The target is a cold-shock protein from a bacterium of candidate division WOR-3. Its site in this exercise was a face of beta strands rich in aromatic side chains, bordered by charged residues and loops.

Target sequence: MQRGQVKWYDEQRGFGFIRAEVGDRDVFVYSEDIVDKGERVLKPGEWVKFEITEAAQGPRAVNVQRELASVKD

Starting binder, a helical protein of 86 residues: NNLSLLMKKIKKAVVATIFNIIFNFLRELGLNGSDILEEYVDEADELIIEIVEEDLKKEWEDLTDEDIEEVAKRVAKIILKRIKQQ

A model of the two together, with the target as the first chain:
């Protein structure tokens, strides 16, 4: 599992992009792959944990969870 | 309610898949695809719908993987052409 920061997220369309901390690249995230207990909505600038899966249409972030503030340190 | 909501969810998932393919196409060309898509999301969305509904004339649930890739590539090329004209 790796760490990244939400770049942008379109709530109505249900997708967005995470800037991965390692490699400094953008990774696609879809709403159904957000497993946070609260809401399946991300906000720009939030730190998240996630895994990258290699899908037929390209790499995608899965198991996306909002990072707790205390864990961030 | 339930059927209409299900059809909206299917369309939403297919559209999101198309956006991911557009992103990867742009990235392979060395472009910042996430920045481009943030700027062009509304225009790309309209183009996707037009191609599926007016050109392919298929239901969203009937699109093949090949259809989805064709739509994504056509939209990406249109966006690139508009960027070059700025």
């Amino acid at each position: 599992m790796q760490r990244g920061q939400v770049k942008w997220y379109d709530e109505q369309r249900g997708f967005g992009f995470i800037r991965a901390e390692v490699g400094d690249r953008d990774v696609f995230v879809y709403s159904e792959d957000i497993v946070d207990k609260g809401e399946r909505v991300l906000k720009p600038g939030e730190w998240v944990k996630f895994e990258i899966t290699e899908a037929a249409q390209g790499p995608r972030a899965v198991n996306v969870q909002r990072e707790l503030a205390s864990v961030k340190d | 309610n339930n059927l209409s909501l299900l059809m909206k969810k299917i369309k939403k998932a297919v559209v999101a898949t198309i956006f991911n393919i557009i992103f990867n196409f742009l990235r392979e060309l060395g472009l910042n695809g996430s920045d481009i898509l943030e700027e062009y999301v509304d225009e790309a969305d309209e183009l996707i719908i037009e191609i599926v509904e007016e050109d392919l004339k298929k239901e969203w649930e009937d699109l093949t993987d090949e259809d989805i890739e064709e739509v994504a590539k056509r939209v990406a090329k249109i966006i690139l052409k508009r960027i070059k004209q700025q």

All structures and outcomes here were computed by a model, and none was measured at the bench.

At the start, the binder's helix 1 lay across target F15, F17, F28 and Y30 and reached the loop bearing Q57. Helix 2 covered target W8 and formed salt bridges with target K7 and R13. Each trial made two swaps in the reference, meaning the best design so far, so neither swap's effect was seen alone.

## Trial 1: F23L and N24S

Swapping in F23L and N24S on helix 1 was predicted to impair binding severely. The smaller leucine kept phenylalanine's contact with target F17 but no longer reached D26. Binder N24 had hydrogen-bonded to the backbone of target Q57, whereas serine only grazed that loop. Binder N20 picked up a bond to the same backbone, apparently without making up for the losses.

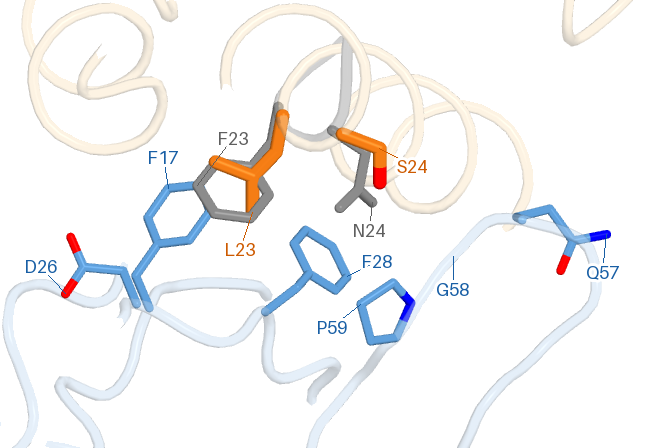
F23L and N24S near target F17, D26 and Q57, with old side chains gray, new ones orange and target residues blue. Here and below, any dashes link polar atoms that lie close in one sampled model; some don't hold up in repeat predictions, and the text doesn't count them.

## Trial 2: N32I and S34T

With N32I in the loop after helix 1 and S34T in helix 2, predicted affinity was far lower. Both original residues had hydrogen-bonded to target K7, and the serine also to D26. Isoleucine has no polar side-chain group, and threonine's extra methyl may have crowded the spot. The variant could not be placed reliably, so its own contacts remained unknown.

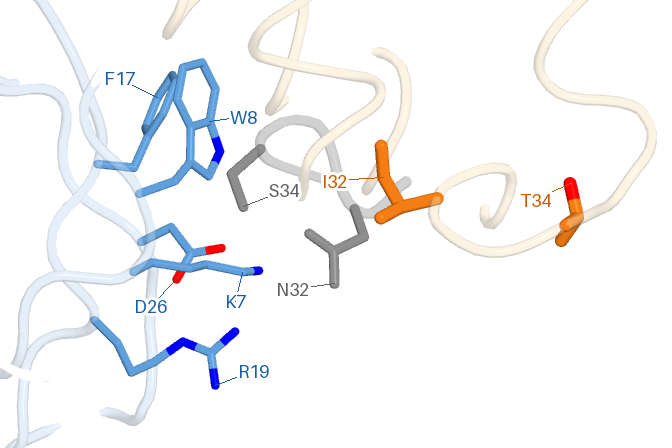
S34T and N32I, overlaid on the reference pose, near target K7, W8 and D26.

## Trial 3: K12E and D45Q

K12E in helix 1 and D45Q in helix 2 sharply lowered predicted affinity. Both positions had rested against target R13, with binder D45 forming a salt bridge that neutral glutamine cannot make. That loss may have mattered, but the model found no dependable binding position in which to check.

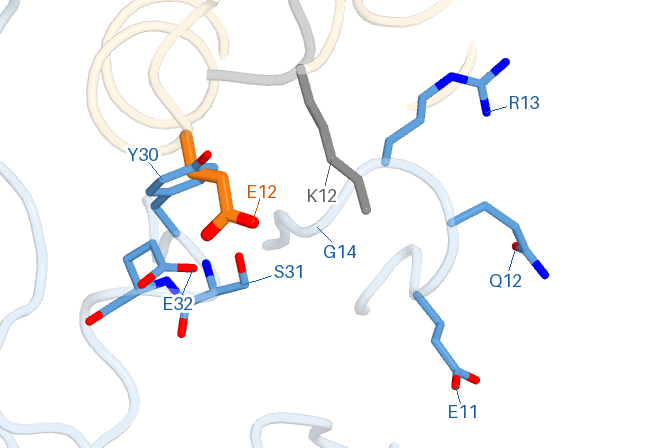
K12E, overlaid on the reference pose, near target E11, R13 and E32.

## Trial 4: K12F and S34G

The pair K12F and S34G was predicted to weaken binding greatly. Phenylalanine kept the contact with target R13 and added G14. Glycine preserved the backbone hydrogen bond to target W8 but gave up serine's bonds to K7 and D26, along with its packing. Binder D35 also ended up near the like-charged target D26, so repulsion may have compounded the loss.

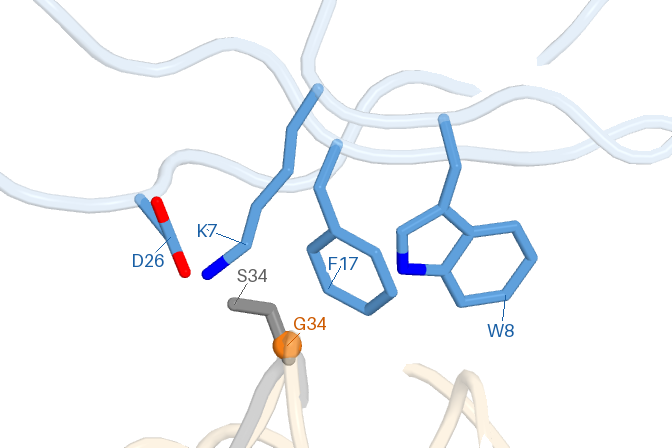
S34G beside target K7, W8, F17 and D26.

## Trial 5: S34Q and E38Q

Predicted affinity was lower after S34Q and E38Q in helix 2. Binder Q34 lay against target K7, W8, F17 and D26 but made none of serine's hydrogen bonds, perhaps because its polar group sat too far out. Position 38 stayed on target W8. Elsewhere, binder N32 lost its bond to target K7, and binder T17 left target Q57.

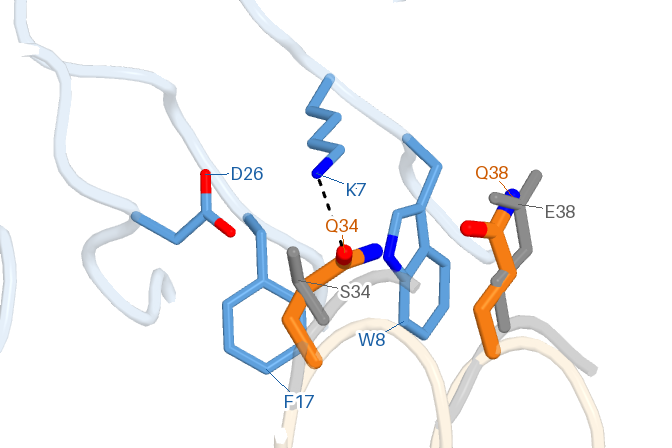
S34Q and E38Q with target K7, W8, F17 and D26.

## Trial 6: F23Y and E38Q

Combining F23Y with E38Q was predicted to impair binding. Tyrosine retained the packing against target F17 and D26 and added a hydrogen bond to the latter's backbone. Binder Q38 still met target W8, while binder S34 lost its packing against target K7. These small changes did not clearly explain the decline.

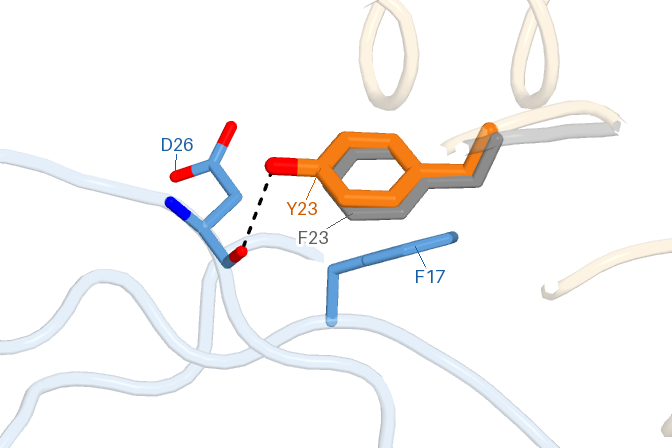
F23Y next to target F17 and D26.

## Trial 7: R27L and D45F

R27L in helix 1 and D45F in helix 2 left predicted affinity about the same. Binder R27 had only brushed target P59, and leucine found no lasting partner. Binder F45 gave up the salt bridge but still lay against target R13, as aromatic rings often do with arginine. New packing of binder A13 on target Y30 and binder V41 on target F15 may have compensated. Neither swap was kept.

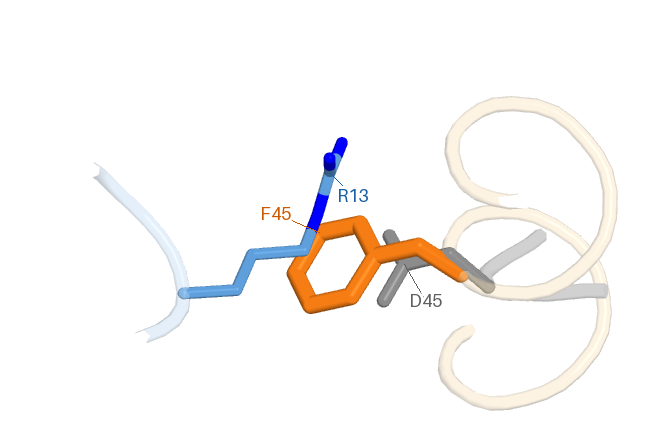
D45F beside target R13.

## Trial 8: A16W and E38M

A large drop in predicted affinity followed A16W in helix 1 and E38M in helix 2. The small alanine had sat against target F15 and Y30. Tryptophan reached across target F28, Y30 and the Q57 loop, and the binder shifted. Binder F19, N20 and I21 lost their respective contacts with target F15, F28 and Q57, while methionine stayed on target W8. The bulky ring probably gained its contacts at its neighbors' expense.

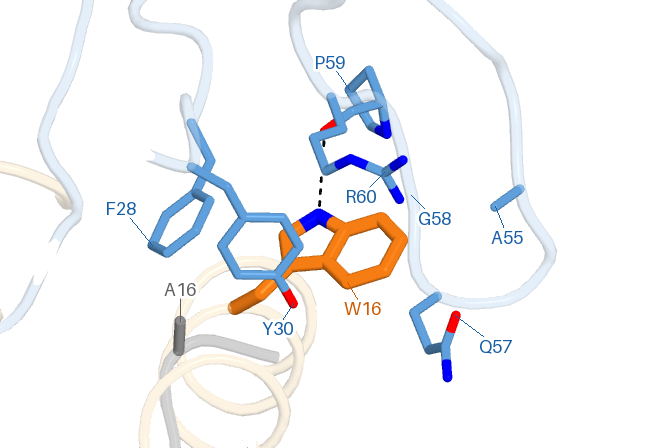
A16W near target F28, Y30 and P59, with the old binder overlaid on the new pose.

## Trial 9: K9D and F19V

The helix 1 swaps K9D and F19V made no appreciable difference to predicted binding. Position 9 only skimmed target Y30 with either charge. Valine maintained phenylalanine's contact with target F15, suggesting that a smaller hydrophobic group could serve there. Binder A13 and V41 gained the same contacts as in trial 7, and the reference was unchanged.

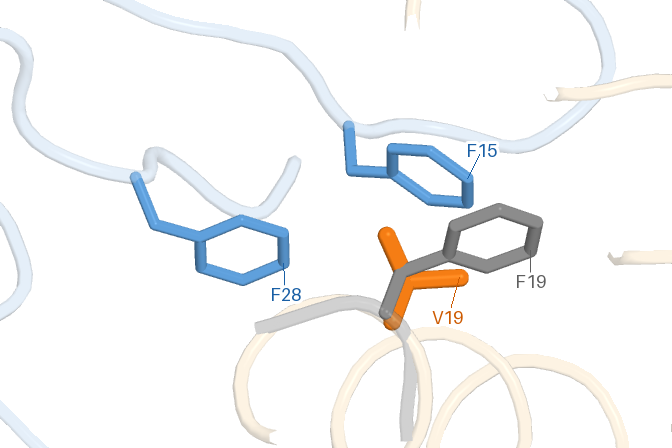
F19V with target F15 and F28.

## Trial 10: V41H and D42R

V41H and D42R in helix 2 were predicted to impair binding heavily. Valine had packed against target R13, and aspartate had formed a salt bridge with it. Both replacements made only glancing contact. Putting a positive side chain beside the target's arginine plausibly turned attraction into repulsion.

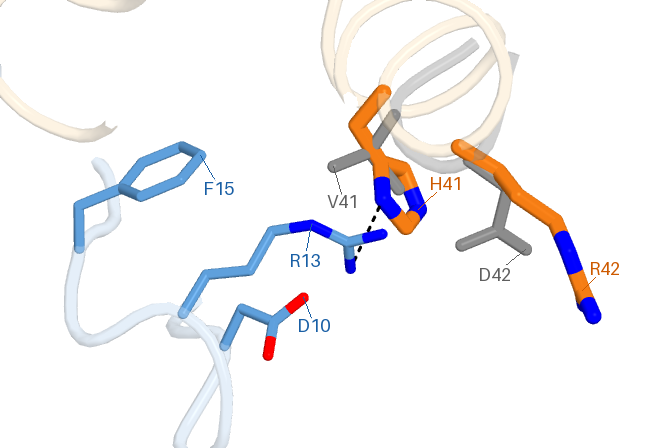
V41H and D42R near target D10, R13 and F15.

## Trial 11: N20H and D45E

N20H in helix 1 and D45E in helix 2 were predicted to improve binding, and this variant replaced the starting design as the reference. Asparagine had packed only against target F28. Histidine also reached target Y30 and Q57, and hydrogen-bonded to Y30 and the backbone of G58 and P59. Its flat ring can both donate and accept hydrogen bonds, which suits a spot between aromatic residues and exposed backbone.

Binder F19 and F23 also gained contact with target F28. Since E45 simply preserved the packing and salt bridge with target R13, histidine seemed the likelier source of the gain.

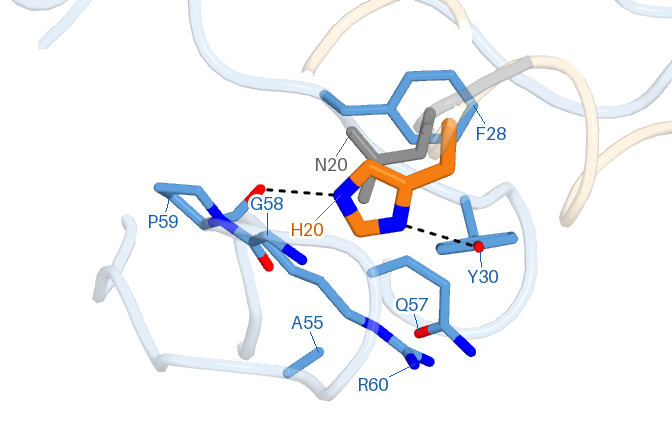
N20H among target F28, Y30, Q57, G58 and P59.

## Trial 12: F23W and E38L

Predicted affinity was higher with F23W and E38L, and both joined H20 and E45 in the reference. Tryptophan kept target F17 and F28 and traded D26 for V27 and P59, so its broader ring spanned more hydrophobic surface. Leucine replaced a charged side chain against target W8 with a nonpolar one. Either change could have helped.

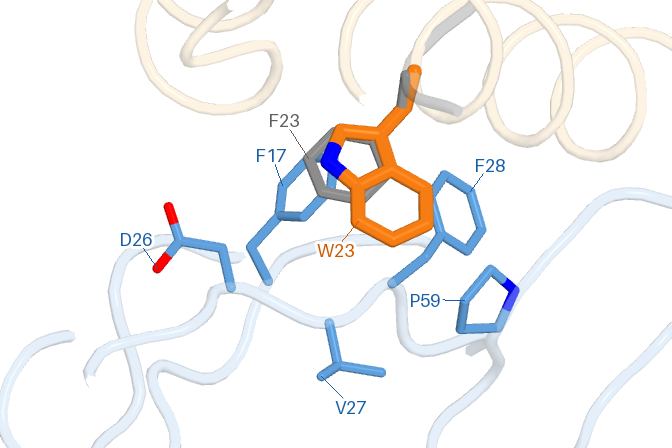
F23W with target F17, D26, V27, F28 and P59.

## Trial 13: H20Q and E69K

H20Q, paired with E69K in helix 3, lowered predicted affinity. Glutamine kept the hydrogen bond to the backbone of target G58 and touched R60, but lost the bonds to Y30 and P59. Binder F19 also parted from target F28. Position 69 had no stable target contact before or after, which pointed to the loss of histidine.

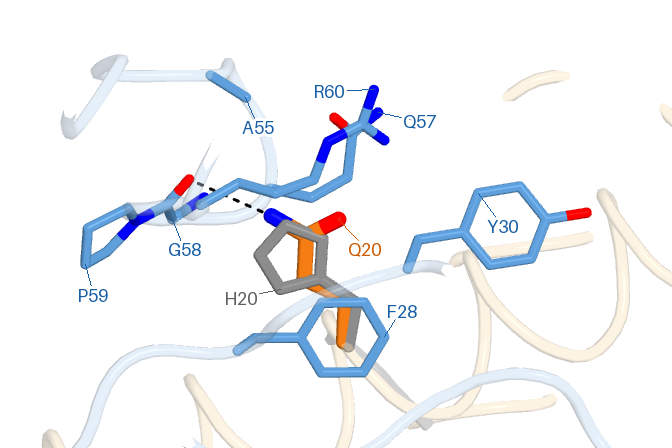
H20Q near target F28, Y30, G58 and R60.

## Trial 14: W23F and V41M

The reversal W23F, together with V41M, was predicted to impair binding. Phenylalanine fell back to target F17 and D26, leaving V27, F28 and P59, and binder H20 lost its bond to target G58. Methionine extended valine's contact with target R13 to W8, D10 and F15, but this wider reach apparently could not offset the losses along helix 1.

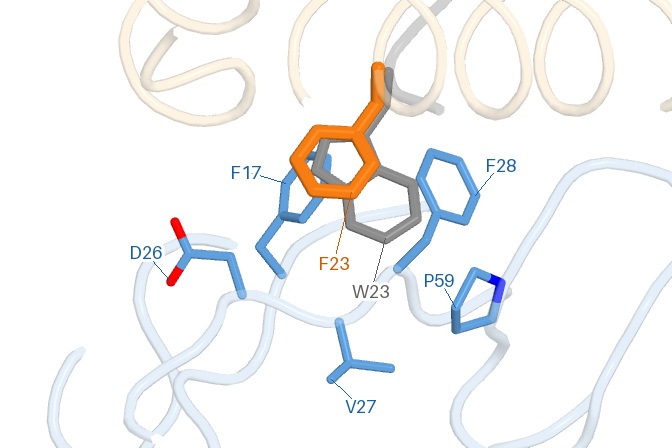
W23F beside target F17, D26, V27, F28 and P59.

## Trial 15: H20N and L38K

With H20N and L38K, predicted affinity was much lower. Asparagine again touched only target F28, without histidine's hydrogen bonds. Lysine still lay against target W8, so the clearest loss was at position 20, although the added positive charge may also have contributed.

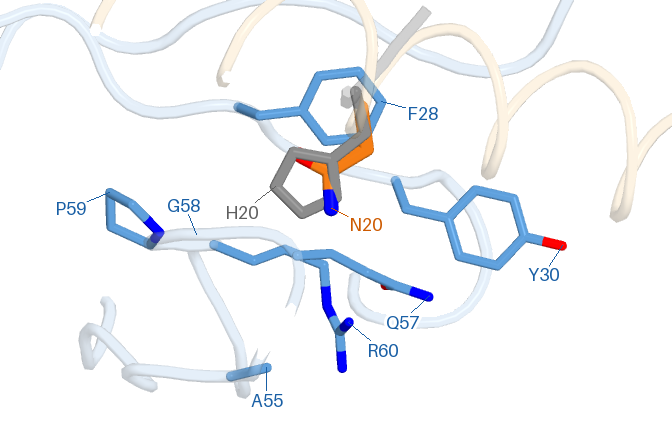
H20N with target F28, Y30, G58 and P59.

## Trial 16: H20S and D35W

H20S, combined with D35W in helix 2, was predicted to weaken binding substantially. Serine retained only the contact with target F28 and was probably too short to bridge Y30 and the loop. Tryptophan lay against target K7 and W8 but sacrificed aspartate's salt bridge to K7. Binder T17 and S34 also lost packing against target Q57 and K7, respectively.

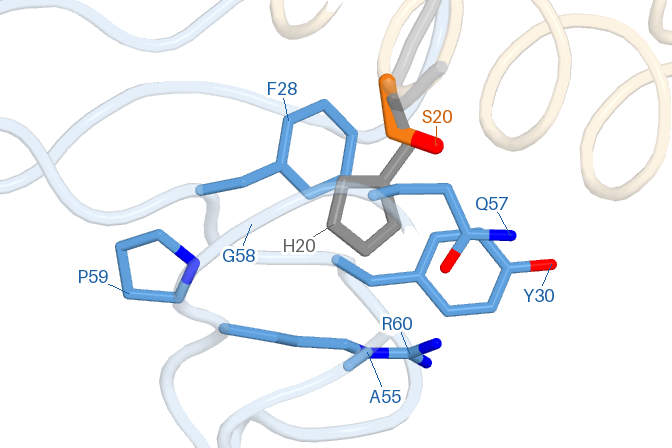
H20S near target F28, Y30, Q57 and P59.

## The resulting design

The best design came from trial 12 and carried N20H, F23W, E38L and D45E. Its predicted affinity was far higher than the starting binder's, and its interface was modelled with confidence.

Final sequence: NNLSLLMKKIKKAVVATIFHIIWNFLRELGLNGSDILLEYVDEAEELIIEIVEEDLKKEWEDLTDEDIEEVAKRVAKIILKRIKQQ

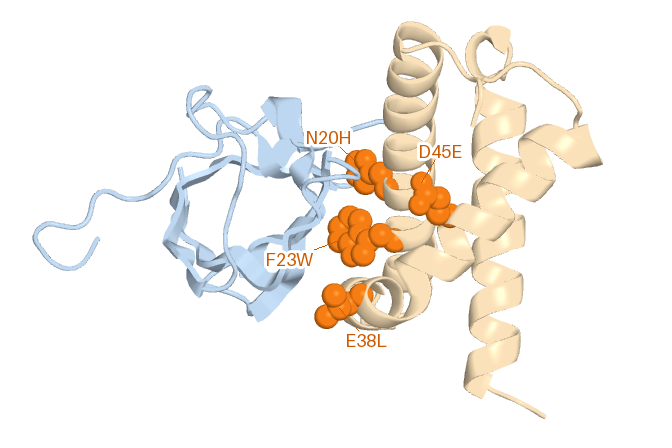
The whole final complex, with the target pale blue, the binder pale orange and the side chains that differ from the start as orange spheres.

On helix 1, the predictions favored rings matched to the target's aromatic face. Histidine at binder position 20 linked target F28 and Y30 to the backbone of G58 and P59, and variants with asparagine, glutamine or serine all fared worse. Tryptophan at 23 spanned target F17, V27, F28 and P59. Position 16 appeared best left small, while position 19 tolerated valine in the starting design.

On helix 2, they favored a small hydrogen-bonding serine at 34, facing target K7 and D26, and leucines at 37 and 38 against target W8. The best design held acidic residues at 35 for target K7 and at 42 and 45 for target R13, although 45 also tolerated phenylalanine.

Because the swaps came in pairs, these preferences are inferences. They argue against disturbing the hydrogen bonds at binder positions 20 and 34, putting a positive charge at 42, or adding bulk that pushes neighboring side chains off the target's aromatic face.